Biochemist: The target is phosphoribosylpyrophosphate synthetase from Acidimicrobiales, possibly just one domain of it: MDSPDTVTDAVKLLAAEGYGEDFELVGGVLQWGDRQATCTVGDVQVERLYRFEGPSDPGDEMIVFGLYDPASDTRGTLASGFGPSADPEVLDHLVGLTTRYRPMP

The starting binder is a 117-residue nanobody: QLQLVESGGGLVQAGGSMRLSCAASGSGDFLWTGWHRQAPGKQRELVAAILAGIAIYDDSVKGRFTISRDNTKNTVYLQMNSLKVEDTAVYYCARFTATGTGNEFYWGQGTQVTVSS

Modelled complex:
């Protein structure tokens, strides 16, 4: 079984599984398609989750999500850091996302 | 069987203080641990969490509540100061593990906090 070793590998793996859009989180809004499409981060389903430790520090951690927006029927990936240097507002959204994690049957 | 057990809730006057405790029996590793609350007729909402050693707070409690962890006792605390009637809710201890294949969400049974004017 090939587990991804890096964020880039996880994004590629998820894209092959149908999570083809590259989501960006800005102020509680997910954006994609060169910022032409958006949805509220609170409305998405979290179907995949990969956690990575950074190469040099235990506190330098990354998460990659496979997200599904049912309103637009869109799947994509969100990669984010959650170490000590992460934006506190972003960390709050990461906690919210993990509470909605529902692995696919 | 992992269990989260809350304690410390009760009745308190507005302006008062209270400390909640959450003891975990079982595994010690978490992506995050923290507290949510649910007021009557409202959805459960995040109050505070510790993620990667960083405390995160809902805006409504910043400056009044402090979350902390005692790793030797596998216990998480919520210190609540300057309590308001609006803080009345059932408070739930929560944790989320993320170990690749072991992504699990756990809730405690909840403890009632009632703030009287």
């Amino acid at each position: 079984m090939d587990s991804p070793d890096t964020v880039t590998d996880a994004v590629k793996l998820l894209a092959a599984e149908g999570y083809g859009e590259d989501f960006e989180l800005v102020g509680g809004v997910l954006q994609w398609g060169d910022r032409q499409a958006t949805c509220t981060v609170g409305d998405v389903q979290v179907e995949r989750l990969y956690r990575f430790e950074g190469p040099s520090d235990p506190g330098d951690e990354m998460i990659v999500f496979g997200l599904y927006d049912p309103a637009s029927d869109t799947r994509g990936t969100l990669a984010s850091g959650f170490g000590p240097s992460a934006d506190p507002e972003v960390l709050d959204h990461l906690v919210g996302l993990t509470t909605r994690y529902r692995p696919m049957p | 069987q992992l269990q989260l057990v809350e304690s410390g809730g009760g009745l308190v006057q507005a302006g008062g203080s209270m400390r909640l405790s959450c003891a975990a029996s079982g595994s010690g590793d978490f992506l995050w641990t923290g507290w949510h609350r649910q007021a009557p007729g409202k959805q459960r909402e995040l109050v505070a969490a510790i993620l990667a050693g960083i405390a995160i707070y809902d805006d409504s409690v910043k400056g009044r509540f402090t979350i902390s962890r005692d790793n030797t006792k596998n216990t998480v605390y919520l210190q609540m100061n300057s309590l308001k009637v609006e803080d009345t809710a059932v408070y739930y201890c929560a944790r989320f593990t993320a170990t690749g294949t072991g992504n699990e969400f756990y809730w405690g049974q909840g403890t009632q906090v009632t703030v009287s004017s």

What does the site look like?

Structural biologist: The target offers helical residues P88, L91, D92, V95, T98 and T99, strand residues L49, Y50, R51 and I63, and loop residues G59, D60, F82, G83, P84 and Y101. Numbering runs sequentially along each chain, with no antibody scheme. All structures and binding effects here are computed predictions, not measurements.

Biochemist: What does L51I do in the binder's CDR2?

Structural biologist: Predicted affinity increases, and this mutant becomes the baseline, the design that further swaps are made on and compared with. The starting nanobody has no reliable placement, whereas I51 rests against target F82 and L91. Isoleucine branches closer to the backbone than leucine and may fit that hydrophobic patch better.

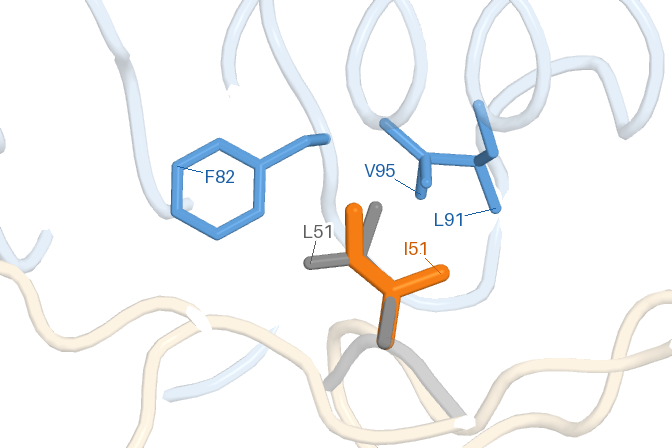
Binder L51I beside target F82, L91 and V95, with the old side chain gray, the new one orange and target residues blue. Throughout, dashed lines are the polar contacts of just the one model drawn; the text counts only contacts that most of the models share.

Biochemist: And L31D, in CDR1?

Structural biologist: Predicted affinity is far lower. Binder L31 lies against target R51 and F82, and with aspartate the nanobody cannot be placed reliably. An acid might seem a good partner for arginine, but this spot probably needs nonpolar bulk against the phenyl ring and the arginine's stem.

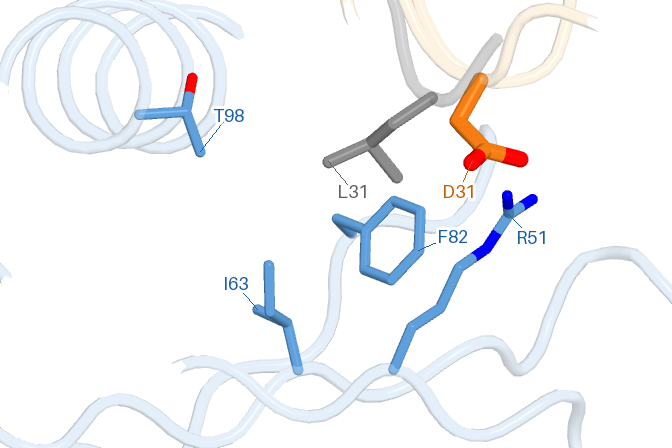
L31D overlaid on the baseline pose, near target R51 and F82.

Biochemist: How does F96M fare in CDR3?

Structural biologist: It scores far below the baseline. The binder's F96 ring nestles among target L49, T98 and Y101, while the mutant's position is uncertain. Methionine is also hydrophobic, but a flexible chain may be a poor substitute for a flat, rigid ring.

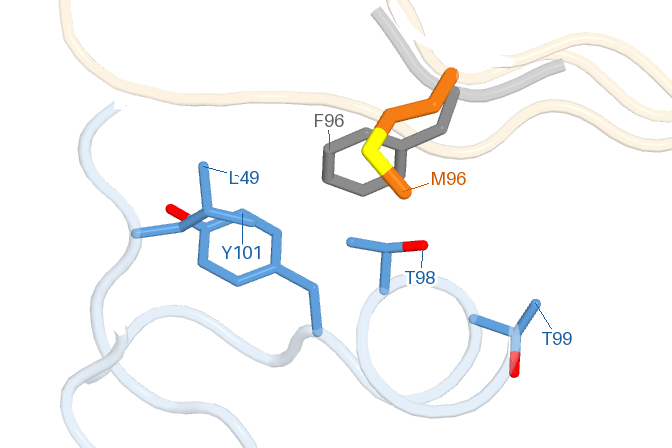
F96M overlaid on the baseline pose, near target L49, T98 and Y101.

Biochemist: What about W32V, A52V and F105Y, one in each CDR?

Structural biologist: That mutant is predicted to bind far worse, and no dependable complex emerges. In the baseline, W32 covers target V95 and T99 and hydrogen-bonds to T98; binder A52 meets target F82 and G83, and binder F105 meets target T99. Valine cannot supply tryptophan's hydrogen bond, though any of the swaps could contribute.

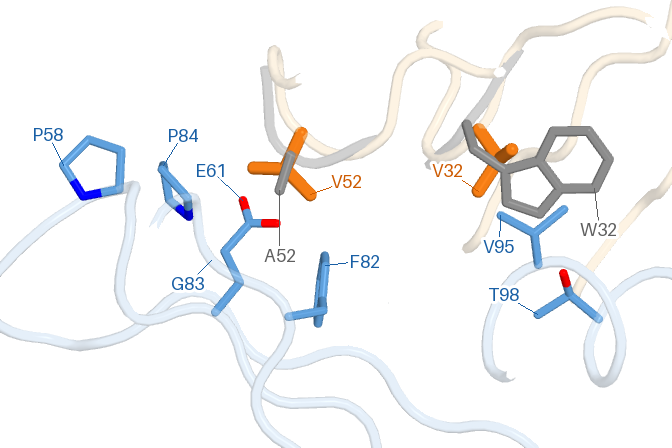
A52V and W32V overlaid on the baseline pose, near target F82, G83, V95 and T98.

Biochemist: Suppose I51R comes with F96V and N103L.

Structural biologist: Predicted affinity decreases sharply, leaving the binding mode unresolved. Arginine brings charge to the greasy patch at target F82 and L91, and valine removes the binder's F96 ring. Leucine cannot reproduce the hydrogen bond from N103, in CDR3, to the backbone of target L49. Each is a plausible cost.

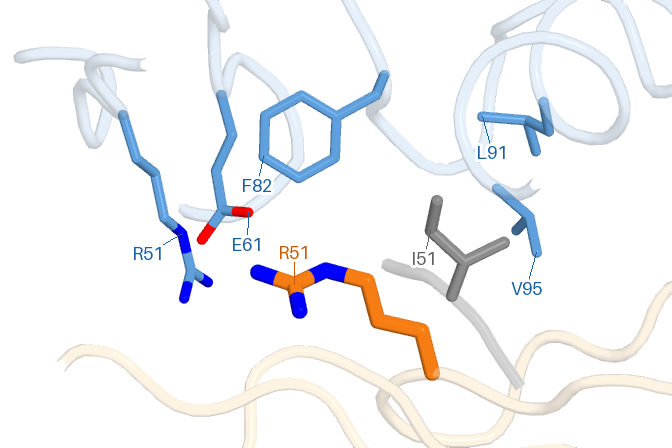
I51R overlaid on the baseline pose, near target F82, L91 and V95.

Biochemist: And W32N with A52Y and F105Y?

Structural biologist: This scores far below the baseline, with no trustworthy pose. Asparagine has little of tryptophan's surface to lay over target V95 and T99, and tyrosine at binder position 52 may crowd target F82 and G83. The individual effects cannot be separated.

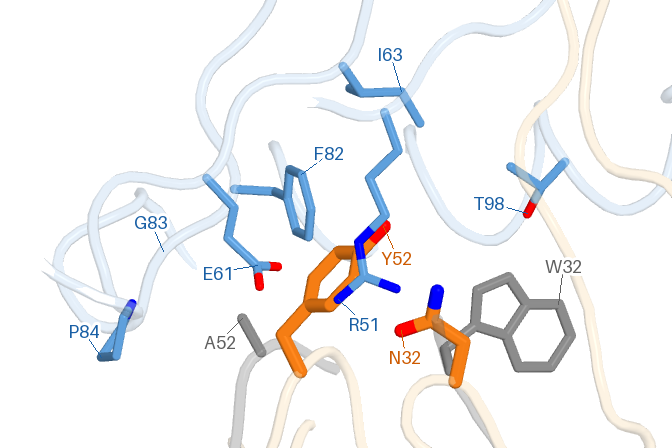
A52Y and W32N overlaid on the baseline pose, near target F82, G83 and T98.

Biochemist: What happens with I56F, in CDR2?

Structural biologist: Predicted affinity is much lower. Binder I56 leans on the target helix at L91 and D92, and the mutant has no convincing placement. The longer, stiffer ring may be hard to accommodate there.

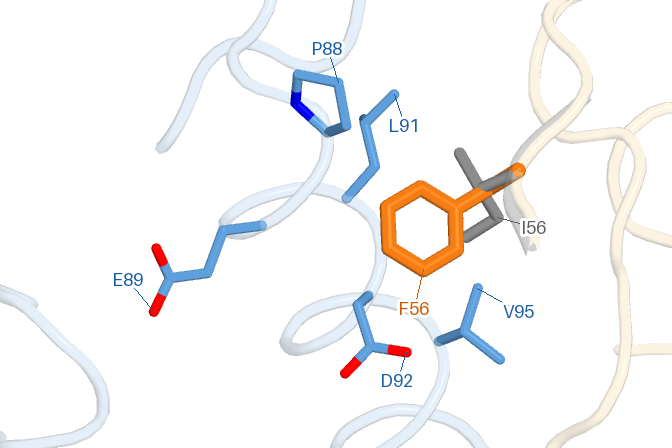
I56F overlaid on the baseline pose, near target P88, L91 and D92.

Biochemist: And the same swap nearby, I54F?

Structural biologist: It is predicted to bind worse. Binder I54 touches target P84 and L91, both reasonable partners for a hydrophobic ring. The mutant's pose is too uncertain for contacts to explain the loss.

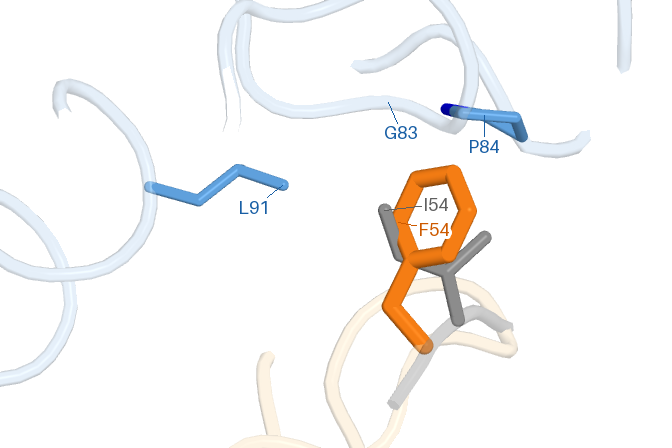
I54F with target G83, P84 and L91.

Biochemist: What do I54L, G102S and F105H do together?

Structural biologist: Predicted affinity decreases greatly, and the complex is poorly defined. Leucine reshapes the side chain facing target P84 and L91, while histidine offers target T99 a more polar ring. Binder G102 has no consistent target partner, though its flexibility could matter to CDR3. No single swap can be blamed.

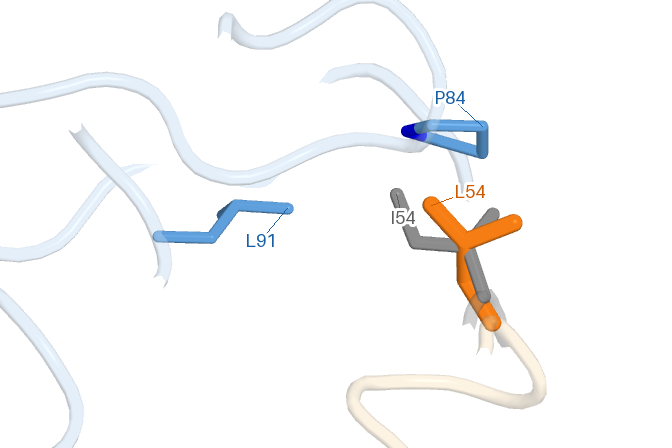
I54L overlaid on the baseline pose, near target P84 and L91.

Biochemist: How about A52L, F96S and N103V?

Structural biologist: The mutant scores far below the baseline and finds no clear orientation. Serine gives up the ring against target L49, T98 and Y101, and valine gives up the hydrogen bond to the L49 backbone. Those losses may matter, as may leucine's extra bulk beside target F82.

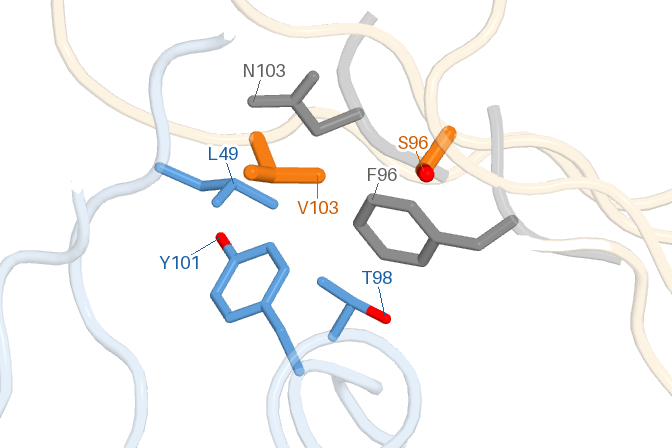
N103V and F96S with target L49, T98 and Y101.

Biochemist: And F30L, A52G and N103Q?

Structural biologist: Predicted affinity is far lower, again without a reliable pose. Binder F30, in CDR1, only grazes target R51. Glycine removes the methyl group against target F82 and G83, and glutamine's extra length could misplace the amide that bonds to target L49. Which matters most is unclear.

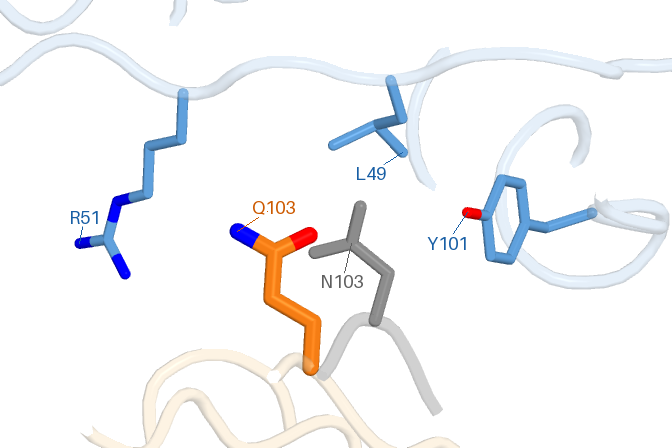
N103Q overlaid on the baseline pose, near target L49, R51 and Y101.

Biochemist: What does I54Y do?

Structural biologist: Predicted affinity is essentially unchanged, so the baseline keeps I54. Tyrosine retains target P84 and L91 and adds a hydrogen bond to the P84 backbone. Binder A49, I51 and I56 gain contact with target V95, but I51 leaves target F82 and I56 leaves target L91. The gains and losses may cancel. Since tyrosine is tolerated, size alone seems not to explain I54F.

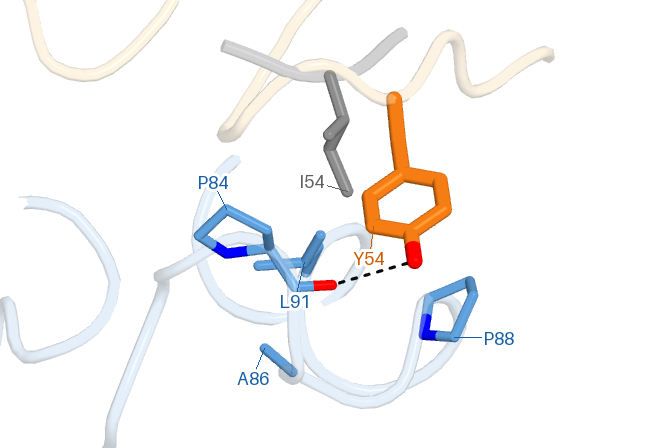
I54Y with target P84, A86, P88 and L91.

Biochemist: What about A52D, N103F and F105L?

Structural biologist: Predicted affinity is far higher, and all three join I51 in the new baseline. Binder F103 gives up asparagine's hydrogen bond but keeps target L49 and Y101 and also reaches R51. Binder position 52 shifts from target F82 and G83 to G59 and P84, while L105 retains the contact with target T99.

Elsewhere, binder D29 gains a salt bridge with target R51, W32 reaches target F82, and I56 reaches target P88, although F96 loses target Y101. The whole interface appears to settle differently, and no one swap can take the credit.

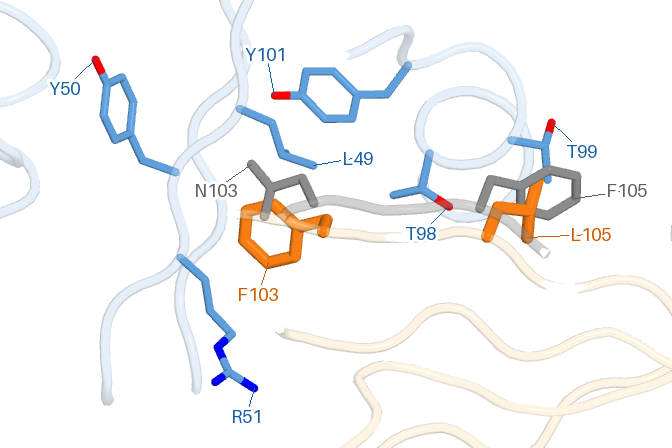
N103F and F105L with target L49, R51, T99 and Y101.

Biochemist: From there, what do D52A, I54L and F103N do?

Structural biologist: The mutant is predicted to bind far worse. Binder A52 returns to target F82 and G83, and L54 touches target L91 as well as P84, but N103 holds only target L49. The D29 salt bridge disappears, as does W32's contact with target F82. This suggests that binder D52, F103 or both support the new arrangement, although I54L clouds the comparison.

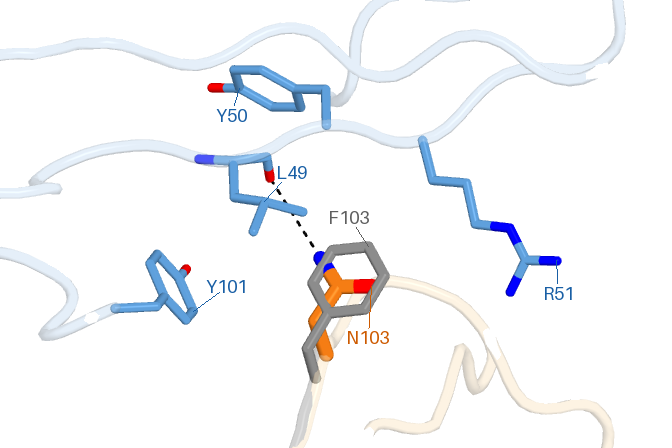
F103N with target L49, Y50, R51 and Y101.

Biochemist: How does I56F fare on this baseline?

Structural biologist: Predicted affinity decreases. The ring keeps target P88 and L91 but loses D92, while binder F96 regains target Y101. Phenylalanine trails isoleucine in both backgrounds, so a compact branched side chain probably suits this helix better.

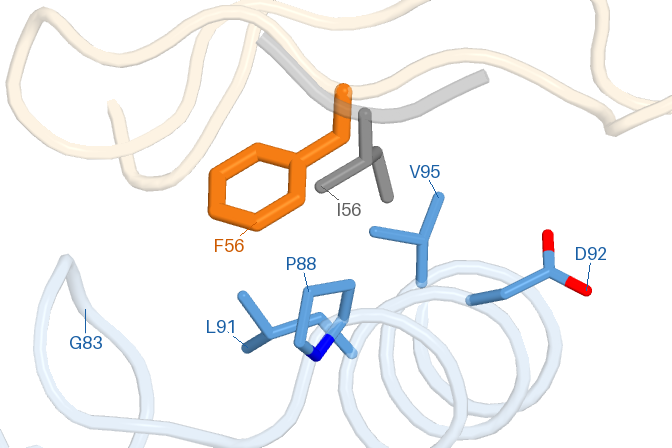
I56F with target P88, L91, D92 and V95.

Biochemist: And D29Y, F103G and L105F?

Structural biologist: That scores far below the baseline. Binder Y29 loses the salt bridge to target R51 and finds no steady partner. Glycine merely brushes target Y101, where the ring spanned L49, R51 and Y101, and binder F105 still meets target T99. New contacts from binder A98 and T101 to target R51 and Y50, respectively, apparently cannot compensate. The lost charge pair and ring are likely causes, though neither is isolated.

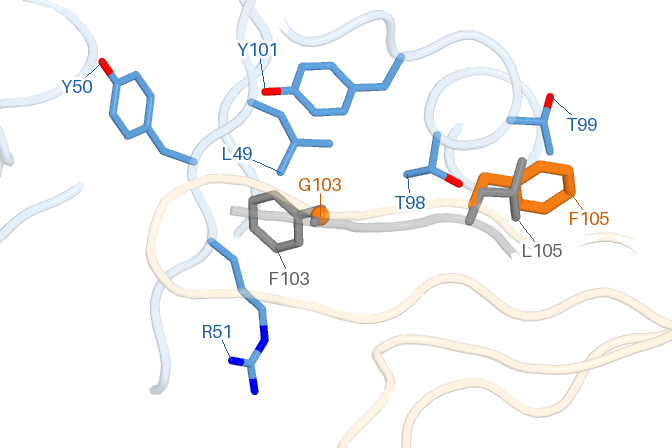
F103G and L105F with target L49, R51, T99 and Y101.

Biochemist: What comes of I51L, D52G and A98S?

Structural biologist: Predicted affinity is lower. Binder L51 keeps target F82 and L91 but misses V95, which isoleucine reaches in this baseline. Glycine only skims target G59, G83 and P84, whereas aspartate sits against G59 and P84. Binder position 98, in CDR3, hardly reaches target R51 either way, so thinner CDR2 packing is the likelier explanation.

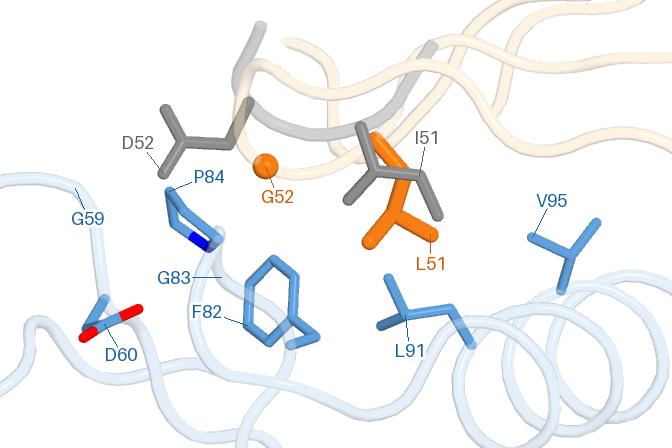
I51L and D52G with target G59, F82, P84, L91 and V95.

Biochemist: What about L105R alone?

Structural biologist: Predicted affinity decreases steeply. Binder L105 lies on target T99, and with arginine no credible pose remains. Leucine and phenylalanine both make that contact, suggesting that the spot prefers a nonpolar group to a long, charged one.

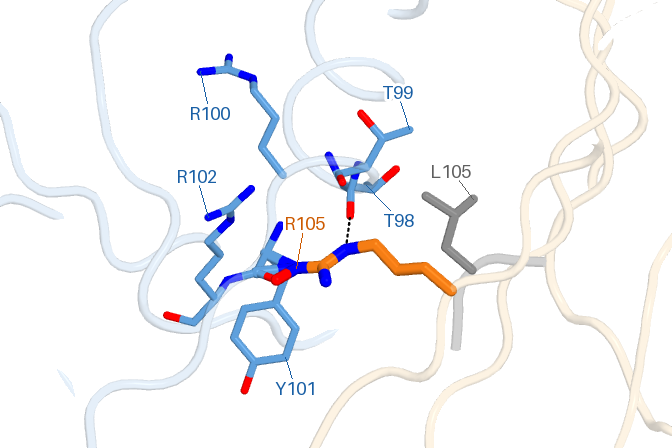
L105R with target T99, R100, Y101 and R102.

Biochemist: And F96Y?

Structural biologist: It is predicted to bind far worse. Binder F96 sits against target L49 and T98, and adding just a hydroxyl leaves the placement uncertain. There may be no room or hydrogen-bond partner for it. Together with F96M, this points to a position sensitive to shape.

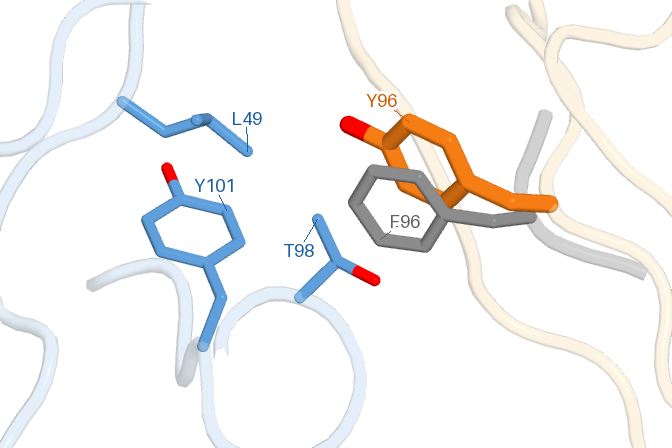
F96Y overlaid on the baseline pose, near target L49, T98 and Y101.

Biochemist: Which design comes out best overall?

Structural biologist: The one carrying L51I, A52D, N103F and F105L. Its predicted affinity is far higher than the starting nanobody's, though confidence in its modelled interface is only moderate.

Its sequence is: QLQLVESGGGLVQAGGSMRLSCAASGSGDFLWTGWHRQAPGKQRELVAAIIDGIAIYDDSVKGRFTISRDNTKNTVYLQMNSLKVEDTAVYYCARFTATGTGFELYWGQGTQVTVSS

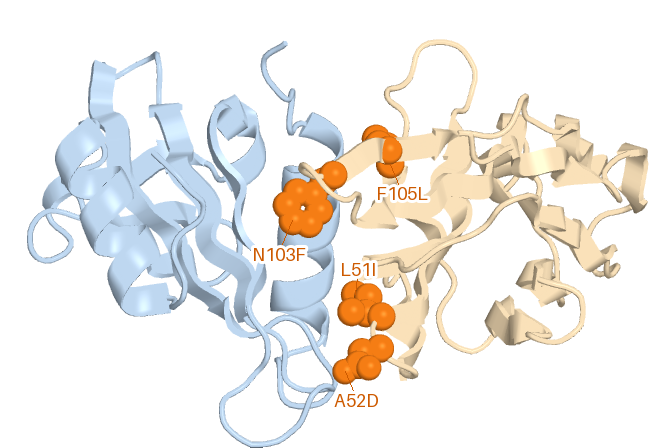
The final complex, with the target pale blue, the binder pale orange and side chains that differ from the start as orange spheres.

Biochemist: So what does this target want from a binder?

Structural biologist: The predictions favor a closely fitted hydrophobic surface with a few polar anchors. In CDR1, that means acidic D29 paired with target R51, nonpolar L31 against target R51 and F82, and W32 spanning target F82, V95 and T99 while hydrogen-bonding to T98.

In CDR2, they favor branched I51 on target F82, L91 and V95, and I56 on target P88, L91 and D92. Binder D52 sits by target G59 and P84, and position 54, also on P84, accepts isoleucine or, in the earlier baseline, tyrosine. Framework L46 adds contact with target D92 and V95, while binder D58 lies near target D92, a possible repulsion that no swap tests.

In CDR3, they favor phenylalanine at 96 against target L49 and T98, another at 103 across target L49, R51 and Y101, and leucine at 105 on target T99. Support for binder D29, W32, D52 and F103 comes only from combined swaps. The clearest things to avoid in the binder are aspartate at 31, arginine at 105, phenylalanine at 54 or 56, and even conservative replacements of F96.